# Side-chain substitutions in a minibinder for DmpM

The target is DmpM, the stimulatory component of phenol 2-monooxygenase from Pseudomonas sp.

Target sequence: SSLVYIAFQDNDNARYVVEAIIQDNPHAVVQHHPAMIRIEAEKRLEIRRETVEENLGRAWDVQEMLVDVITIGGNVDEDDDRFVLEWKN

Starting binder sequence: MTLAEIIISLYQKNEKDPEKAKFYVNLLKGGIKNGRFTDEETQNVFSFFAPVGKEEALEEAKEARAAQ

Structure prediction before any mutation:
Amino acid sequence: SSLVYIAFQDNDNARYVVEAIIQDNPHAVVQHHPAMIRIEAEKRLEIRRETVEENLGRAWDVQEMLVDVITIGGNVDEDDDRFVLEWKN
Amino acid sequence: MTLAEIIISLYQKNEKDPEKAKFYVNLLKGGIKNGRFTDEETQNVFSFFAPVGKEEALEEAKEARAAQ
Repeated sequence: SSLVYIAFQDNDNARYVVEAIIQDNPHAVVQHHPAMIRIEAEKRLEIRRETVEENLGRAWDVQEMLVDVITIGGNVDEDDDRFVLEWKN
Repeated sequence: MTLAEIIISLYQKNEKDPEKAKFYVNLLKGGIKNGRFTDEETQNVFSFFAPVGKEEALEEAKEARAAQ
């Protein structure tokens, strides 16, 4: 399948990251469950440091989101500015 | 790839940055200690770090899990 996904524990810090993902990935579908938020998209999701920092109102390192992540599906391409999930066939 | 395997991959990519390396080791330790990882993931983490001498942090997590 070509679907990528990421799921977060439903807490305040995770919600800022989720909002940034929605902002930067208009094709993404968001599913709310008790205690969890799951985000899915075809082919690619991009999480941008700049957008998360804007939403949080403070500096933020991309790897910090992994504290709140429950599960990930897709190939990961990460640097200081973004965390990308994608299929690379 | 499982979450544990992804975190190991990120550790390997960032291992020369001491602050990021510490972050990822602590994340793996927490995943083991708090039951966040499956038994298979936990075993993969232990196997990965044993040969490279990064055992100190993982040994503490291993003992904490066994105590539960």

All structures and changes in binding described here are computed predictions, not experimental observations.

## Step 1: Leu27 to Val

The Leu27 to Val variant is predicted to bind the target far worse than the starting sequence. Leu27, in the binder's second helix, rests against target Leu66 and Val67; with valine, the binder cannot be placed reliably. Valine is also hydrophobic, but it is shorter and branches near the backbone, so it may both fall short of this patch and weaken the helix. The starting sequence remains the working design.

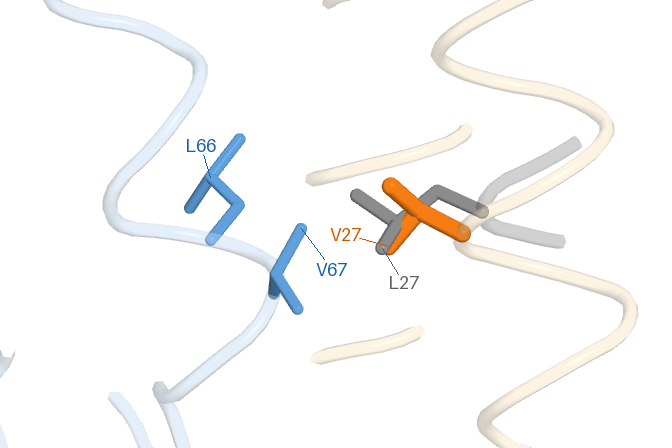
Leu27 to Val, with the old side chain in gray, the new one in orange, and target Leu66 and Val67 in blue. Throughout, dashed lines are the polar contacts of just the one model drawn; a bond that most other predictions lack is treated as absent in the text.

## Step 2: Arg36 to Asn

When Arg36 to Asn is modeled, the complex is destabilized. Arg36 reaches from a binder loop to hydrogen-bond with the backbone of target Leu66 and Val69. Asparagine bonds to the backbone of target Ile70 instead, and binder Phe23 loses contact with target Glu64. A short polar group may be a poor match for this largely hydrophobic stretch. Arg36 stays.

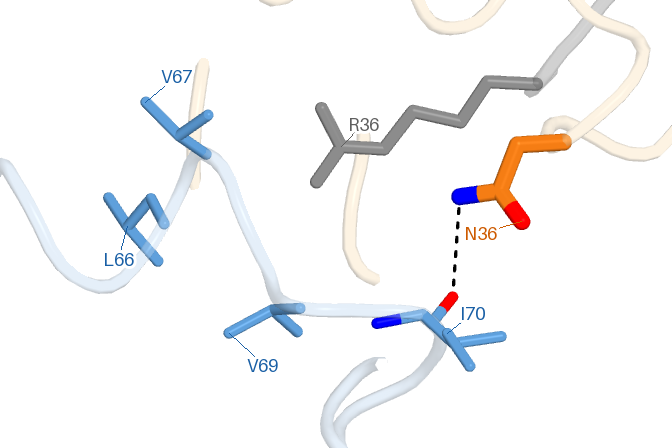
Arg36 to Asn, with target Leu66, Val67, Val69 and Ile70.

## Step 3: Arg36 to Trp

Arg36 to Trp in the binder is expected to lower affinity sharply. Where arginine bonds to the target backbone, tryptophan yields no dependable arrangement of the two proteins. Its large, rigid ring may be hard to accommodate at this loop position, although there are no trustworthy contacts to confirm that. The substitution is dropped.

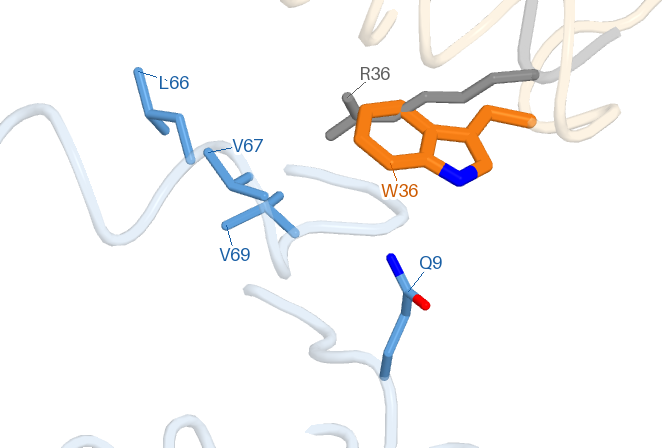
Arg36 to Trp, with target Gln9, Leu66, Val67 and Val69.

## Step 4: Leu10 to Trp

Relative to the working design, Leu10 to Trp makes a far poorer predicted binder. Leu10, in the binder's first helix, lies against target Glu78. With tryptophan the binding geometry becomes uncertain, perhaps because a space that fits leucine cannot take a double ring. Leu10 is retained.

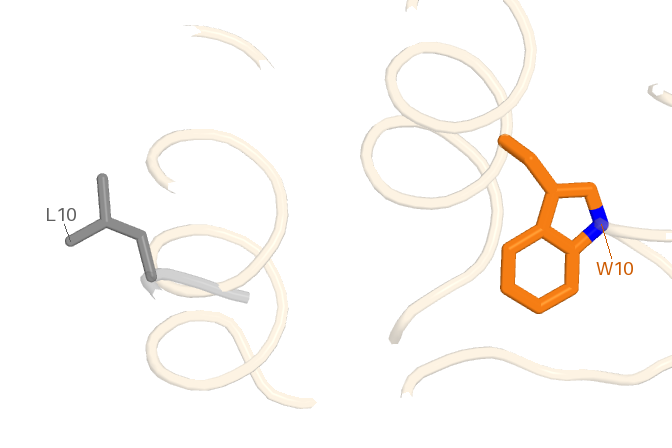
Leu10 to Trp, with the old binder laid onto the new pose and no target residue near enough to draw.

## Step 5: Phe23 to Ser

The model suggests that Phe23 to Ser hinders recognition of the target. From the binder's second helix, Phe23 covers target Gln63, Glu64 and Val67, whereas serine only grazes Gln63. Binder Lys13 moves its salt bridge from target Glu78 to Asp77, and binder Tyr24 gains a hydrogen bond to target Glu78. These polar adjustments apparently cannot replace the ring's broad surface, and Phe23 stays.

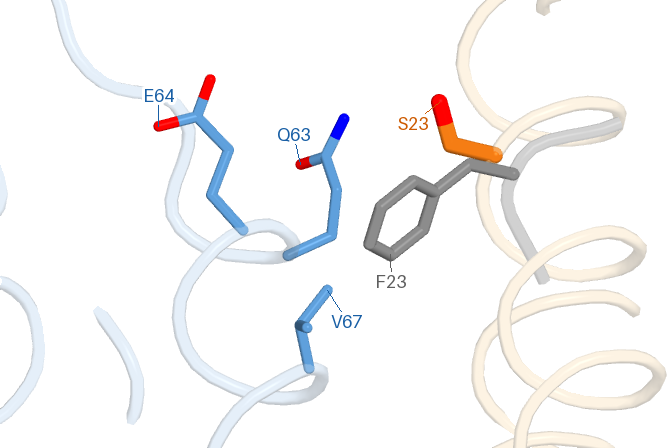
Phe23 to Ser, with target Gln63, Glu64 and Val67.

## Step 6: Lys20 to Tyr

The Lys20 to Tyr variant is predicted to bind far worse. Lys20, in the binder's second helix, leans on target Gln63 and forms a salt bridge with target Asp80. Neutral tyrosine cannot form that bridge, and the variant has no well-defined position on the target. The charge pair plausibly helps orient the binder, and lysine is kept.

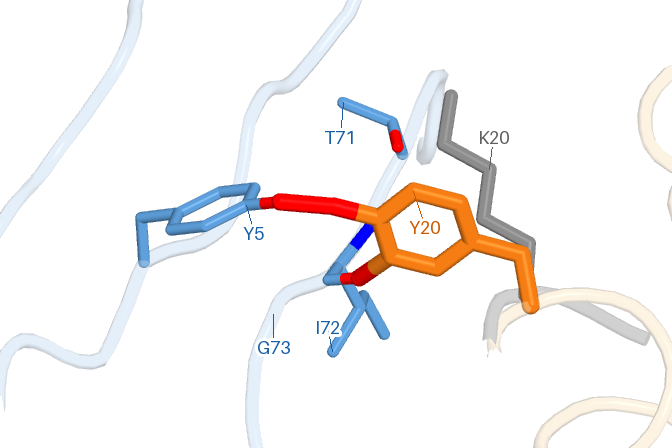
Lys20 to Tyr, with the old binder laid onto the new pose and target Tyr5, Thr71, Ile72 and Gly73 drawn.

## Step 7: Phe23 to Asn

When Phe23 to Asn is modeled, the complex becomes less stable. Asparagine touches and hydrogen-bonds to target Gln63 but leaves Glu64 and Val67 uncovered. New polar links join binder Lys13, Lys20 and Tyr24 to target Asp77, Gln63 and Glu78, respectively. Meanwhile, binder Leu3 parts from target Ile72, binder Ile6 from target Val76, and binder Lys13 from the backbone of target Glu78. As with serine, polar gains seem not to repay lost hydrophobic contact. The working design is unchanged.

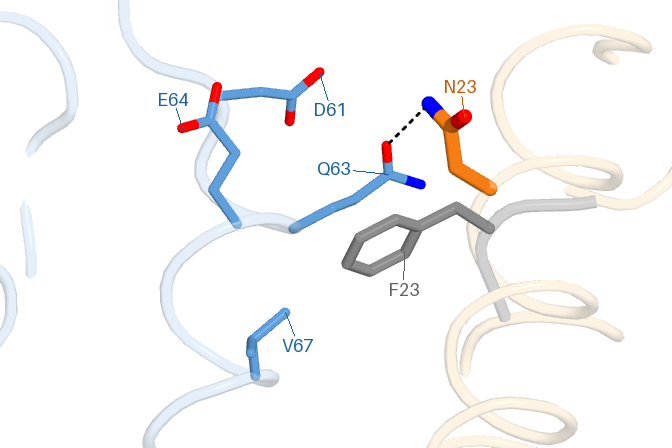
Phe23 to Asn, with target Asp61, Gln63, Glu64 and Val67.

## Step 8: Tyr24 to His

Tyr24 to His is expected to reduce affinity greatly. Tyr24, in the binder's second helix, sits against target Gln63, and the histidine variant gives no credible docking arrangement. A smaller, more polar ring may fill the space poorly, though the contact with Gln63 hardly explains so large an effect. Tyr24 stays.

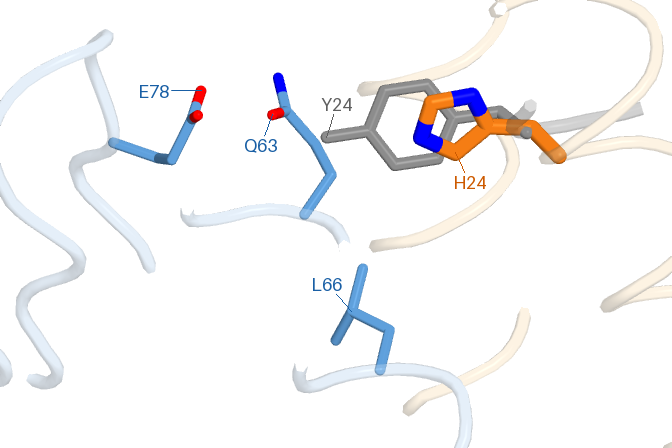
Tyr24 to His, with target Gln63, Leu66 and Glu78.

## Step 9: Arg36 to Ile

Relative to the working design, Arg36 to Ile makes a better predicted binder. The loop gives up its hydrogen bonds to the backbone of target Leu66 and Val69, and isoleucine settles against target Ile70. Binder Phe23 loses target Glu64, as in step 2, so that loss is unlikely to decide either outcome. Set beside asparagine and tryptophan, isoleucine suggests a preference for a hydrophobic side chain of moderate size. Ile36 enters the working design.

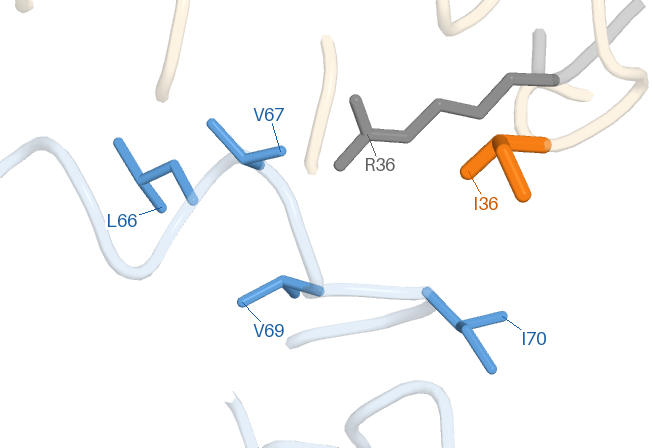
Arg36 to Ile, with target Leu66, Val67, Val69 and Ile70.

## Step 10: Ile6 to Val

The model suggests that Ile6 to Val slightly enhances recognition. In the binder's first helix, valine preserves isoleucine's contacts with target Ile72 and Val76, while binder Leu3 now also meets target Ile70. Removing a carbon may let the helix sit a little more snugly on the target's strands. Val6 is carried forward.

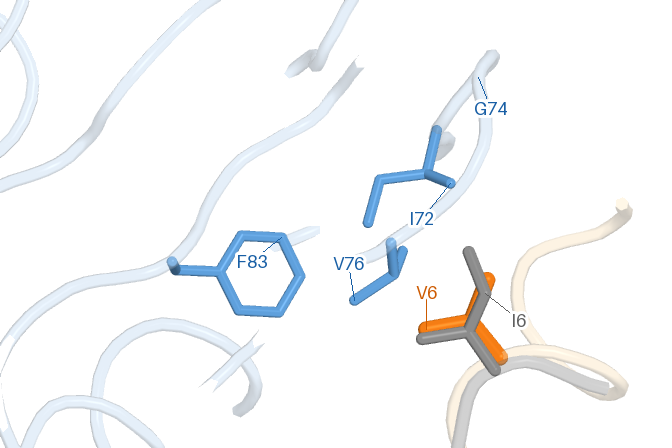
Ile6 to Val, with target Ile72, Gly74, Val76 and Phe83.

## Step 11: Gly31 to Lys

The Gly31 to Lys variant is predicted to bind better. Gly31, in the binder's second helix, makes no consistent contact with the target. Lysine reaches across to hydrogen-bond with the backbone of target Leu66, Val67 and Val69, much the same site that binder Arg36 engages in the starting design. The gain probably comes from having these bonds alongside the hydrophobic contact of binder Ile36, and replacing flexible glycine may also steady the helix. Lys31 joins the working design.

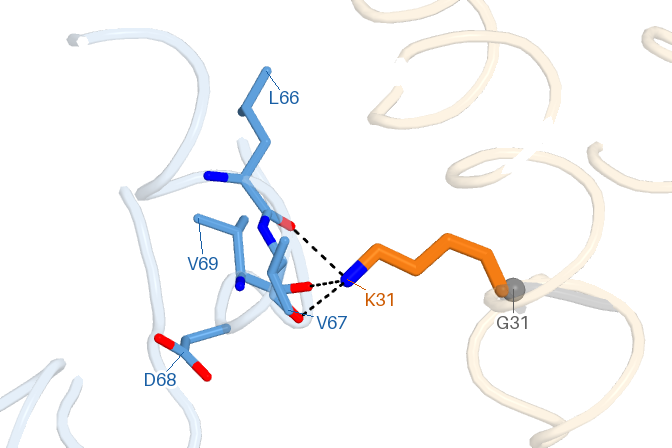
Gly31 to Lys, with target Leu66, Val67, Asp68 and Val69.

## Step 12: Lys20 to Tyr

When Lys20 to Tyr is modeled in the current working design, the complex is slightly destabilized. The salt bridge to target Asp80 disappears, and tyrosine only brushes target Gln63. The penalty is much smaller than in step 6, possibly because the substitutions adopted since then together make the interface less dependent on this bridge. The cost of a substitution can thus depend on the surrounding sequence. Lys20 stays.

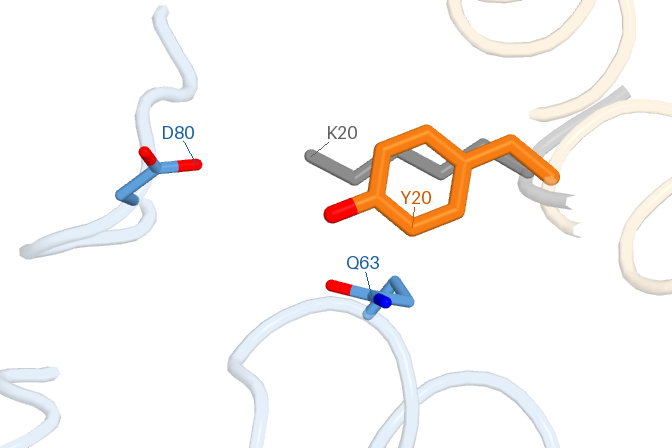
Lys20 to Tyr, with target Gln63 and Asp80.

## Step 13: Tyr24 to Gln

Tyr24 to Gln is expected to lower affinity. Glutamine hydrogen-bonds to target Gln63, where tyrosine lies against it. Binder Met1, Val6 and Leu10 gain contacts with target Val76, Phe83 and Gln63, respectively, yet the design still ranks lower. Together with the histidine result, this suggests that the large aromatic surface matters more here than a new hydrogen bond. Tyr24 is retained.

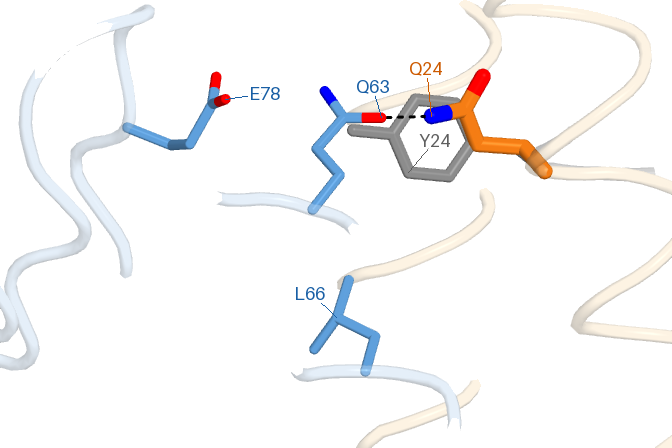
Tyr24 to Gln, with target Gln63, Leu66 and Glu78.

## Step 14: Lys20 to Arg

The model suggests that Lys20 to Arg leaves recognition about the same. Arginine maintains the salt bridge with target Asp80. Given both tyrosine results, positive charge appears to matter more than which long side chain carries it. With no clear gain, the working design keeps lysine.

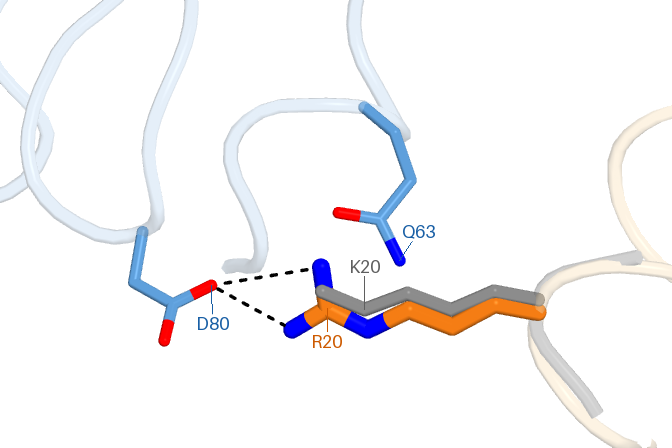
Lys20 to Arg, with target Gln63 and Asp80.

## The final design

The best design combines Ile6 to Val, Gly31 to Lys and Arg36 to Ile. It is predicted to bind far better than the starting sequence, and its interface is modeled with confidence.

Final binder sequence: MTLAEVIISLYQKNEKDPEKAKFYVNLLKGKIKNGIFTDEETQNVFSFFAPVGKEEALEEAKEARAAQ

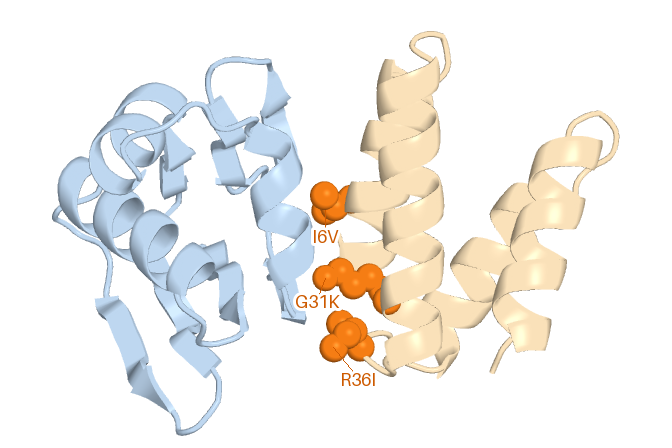
The whole final complex, with the target in pale blue, the binder in pale orange, and the substituted side chains Val6, Lys31 and Ile36 as orange spheres.

## What DmpM wants from a binder

The predictions favor well-fitted hydrophobic side chains over the target surface from Leu66 to Val76. Binder Leu3 meets target Val69, Ile70 and Ile72; binder Val6 meets target Ile72 and Val76; and binder Ile36 adds contact with target Ile70. Against the target helix bearing Gln63, Leu66 and Val67, the favored binder residues are aromatic Phe23 and Tyr24, together with Leu27.

Long, positively charged side chains supply the polar links. Binder Lys31 bonds to the target backbone at Leu66, Val67 and Val69, and either lysine or arginine at binder position 20 pairs with target Asp80. Target Glu78 is held by binder Leu10 and Lys13, although Lys13, like Leu3, is never varied, so its role is inferred from contacts alone.

The predictions disfavor tryptophan at binder positions 10 and 36, asparagine at 36, valine at 27, tyrosine at 20, and smaller polar residues at 23 and 24, even when these form new hydrogen bonds.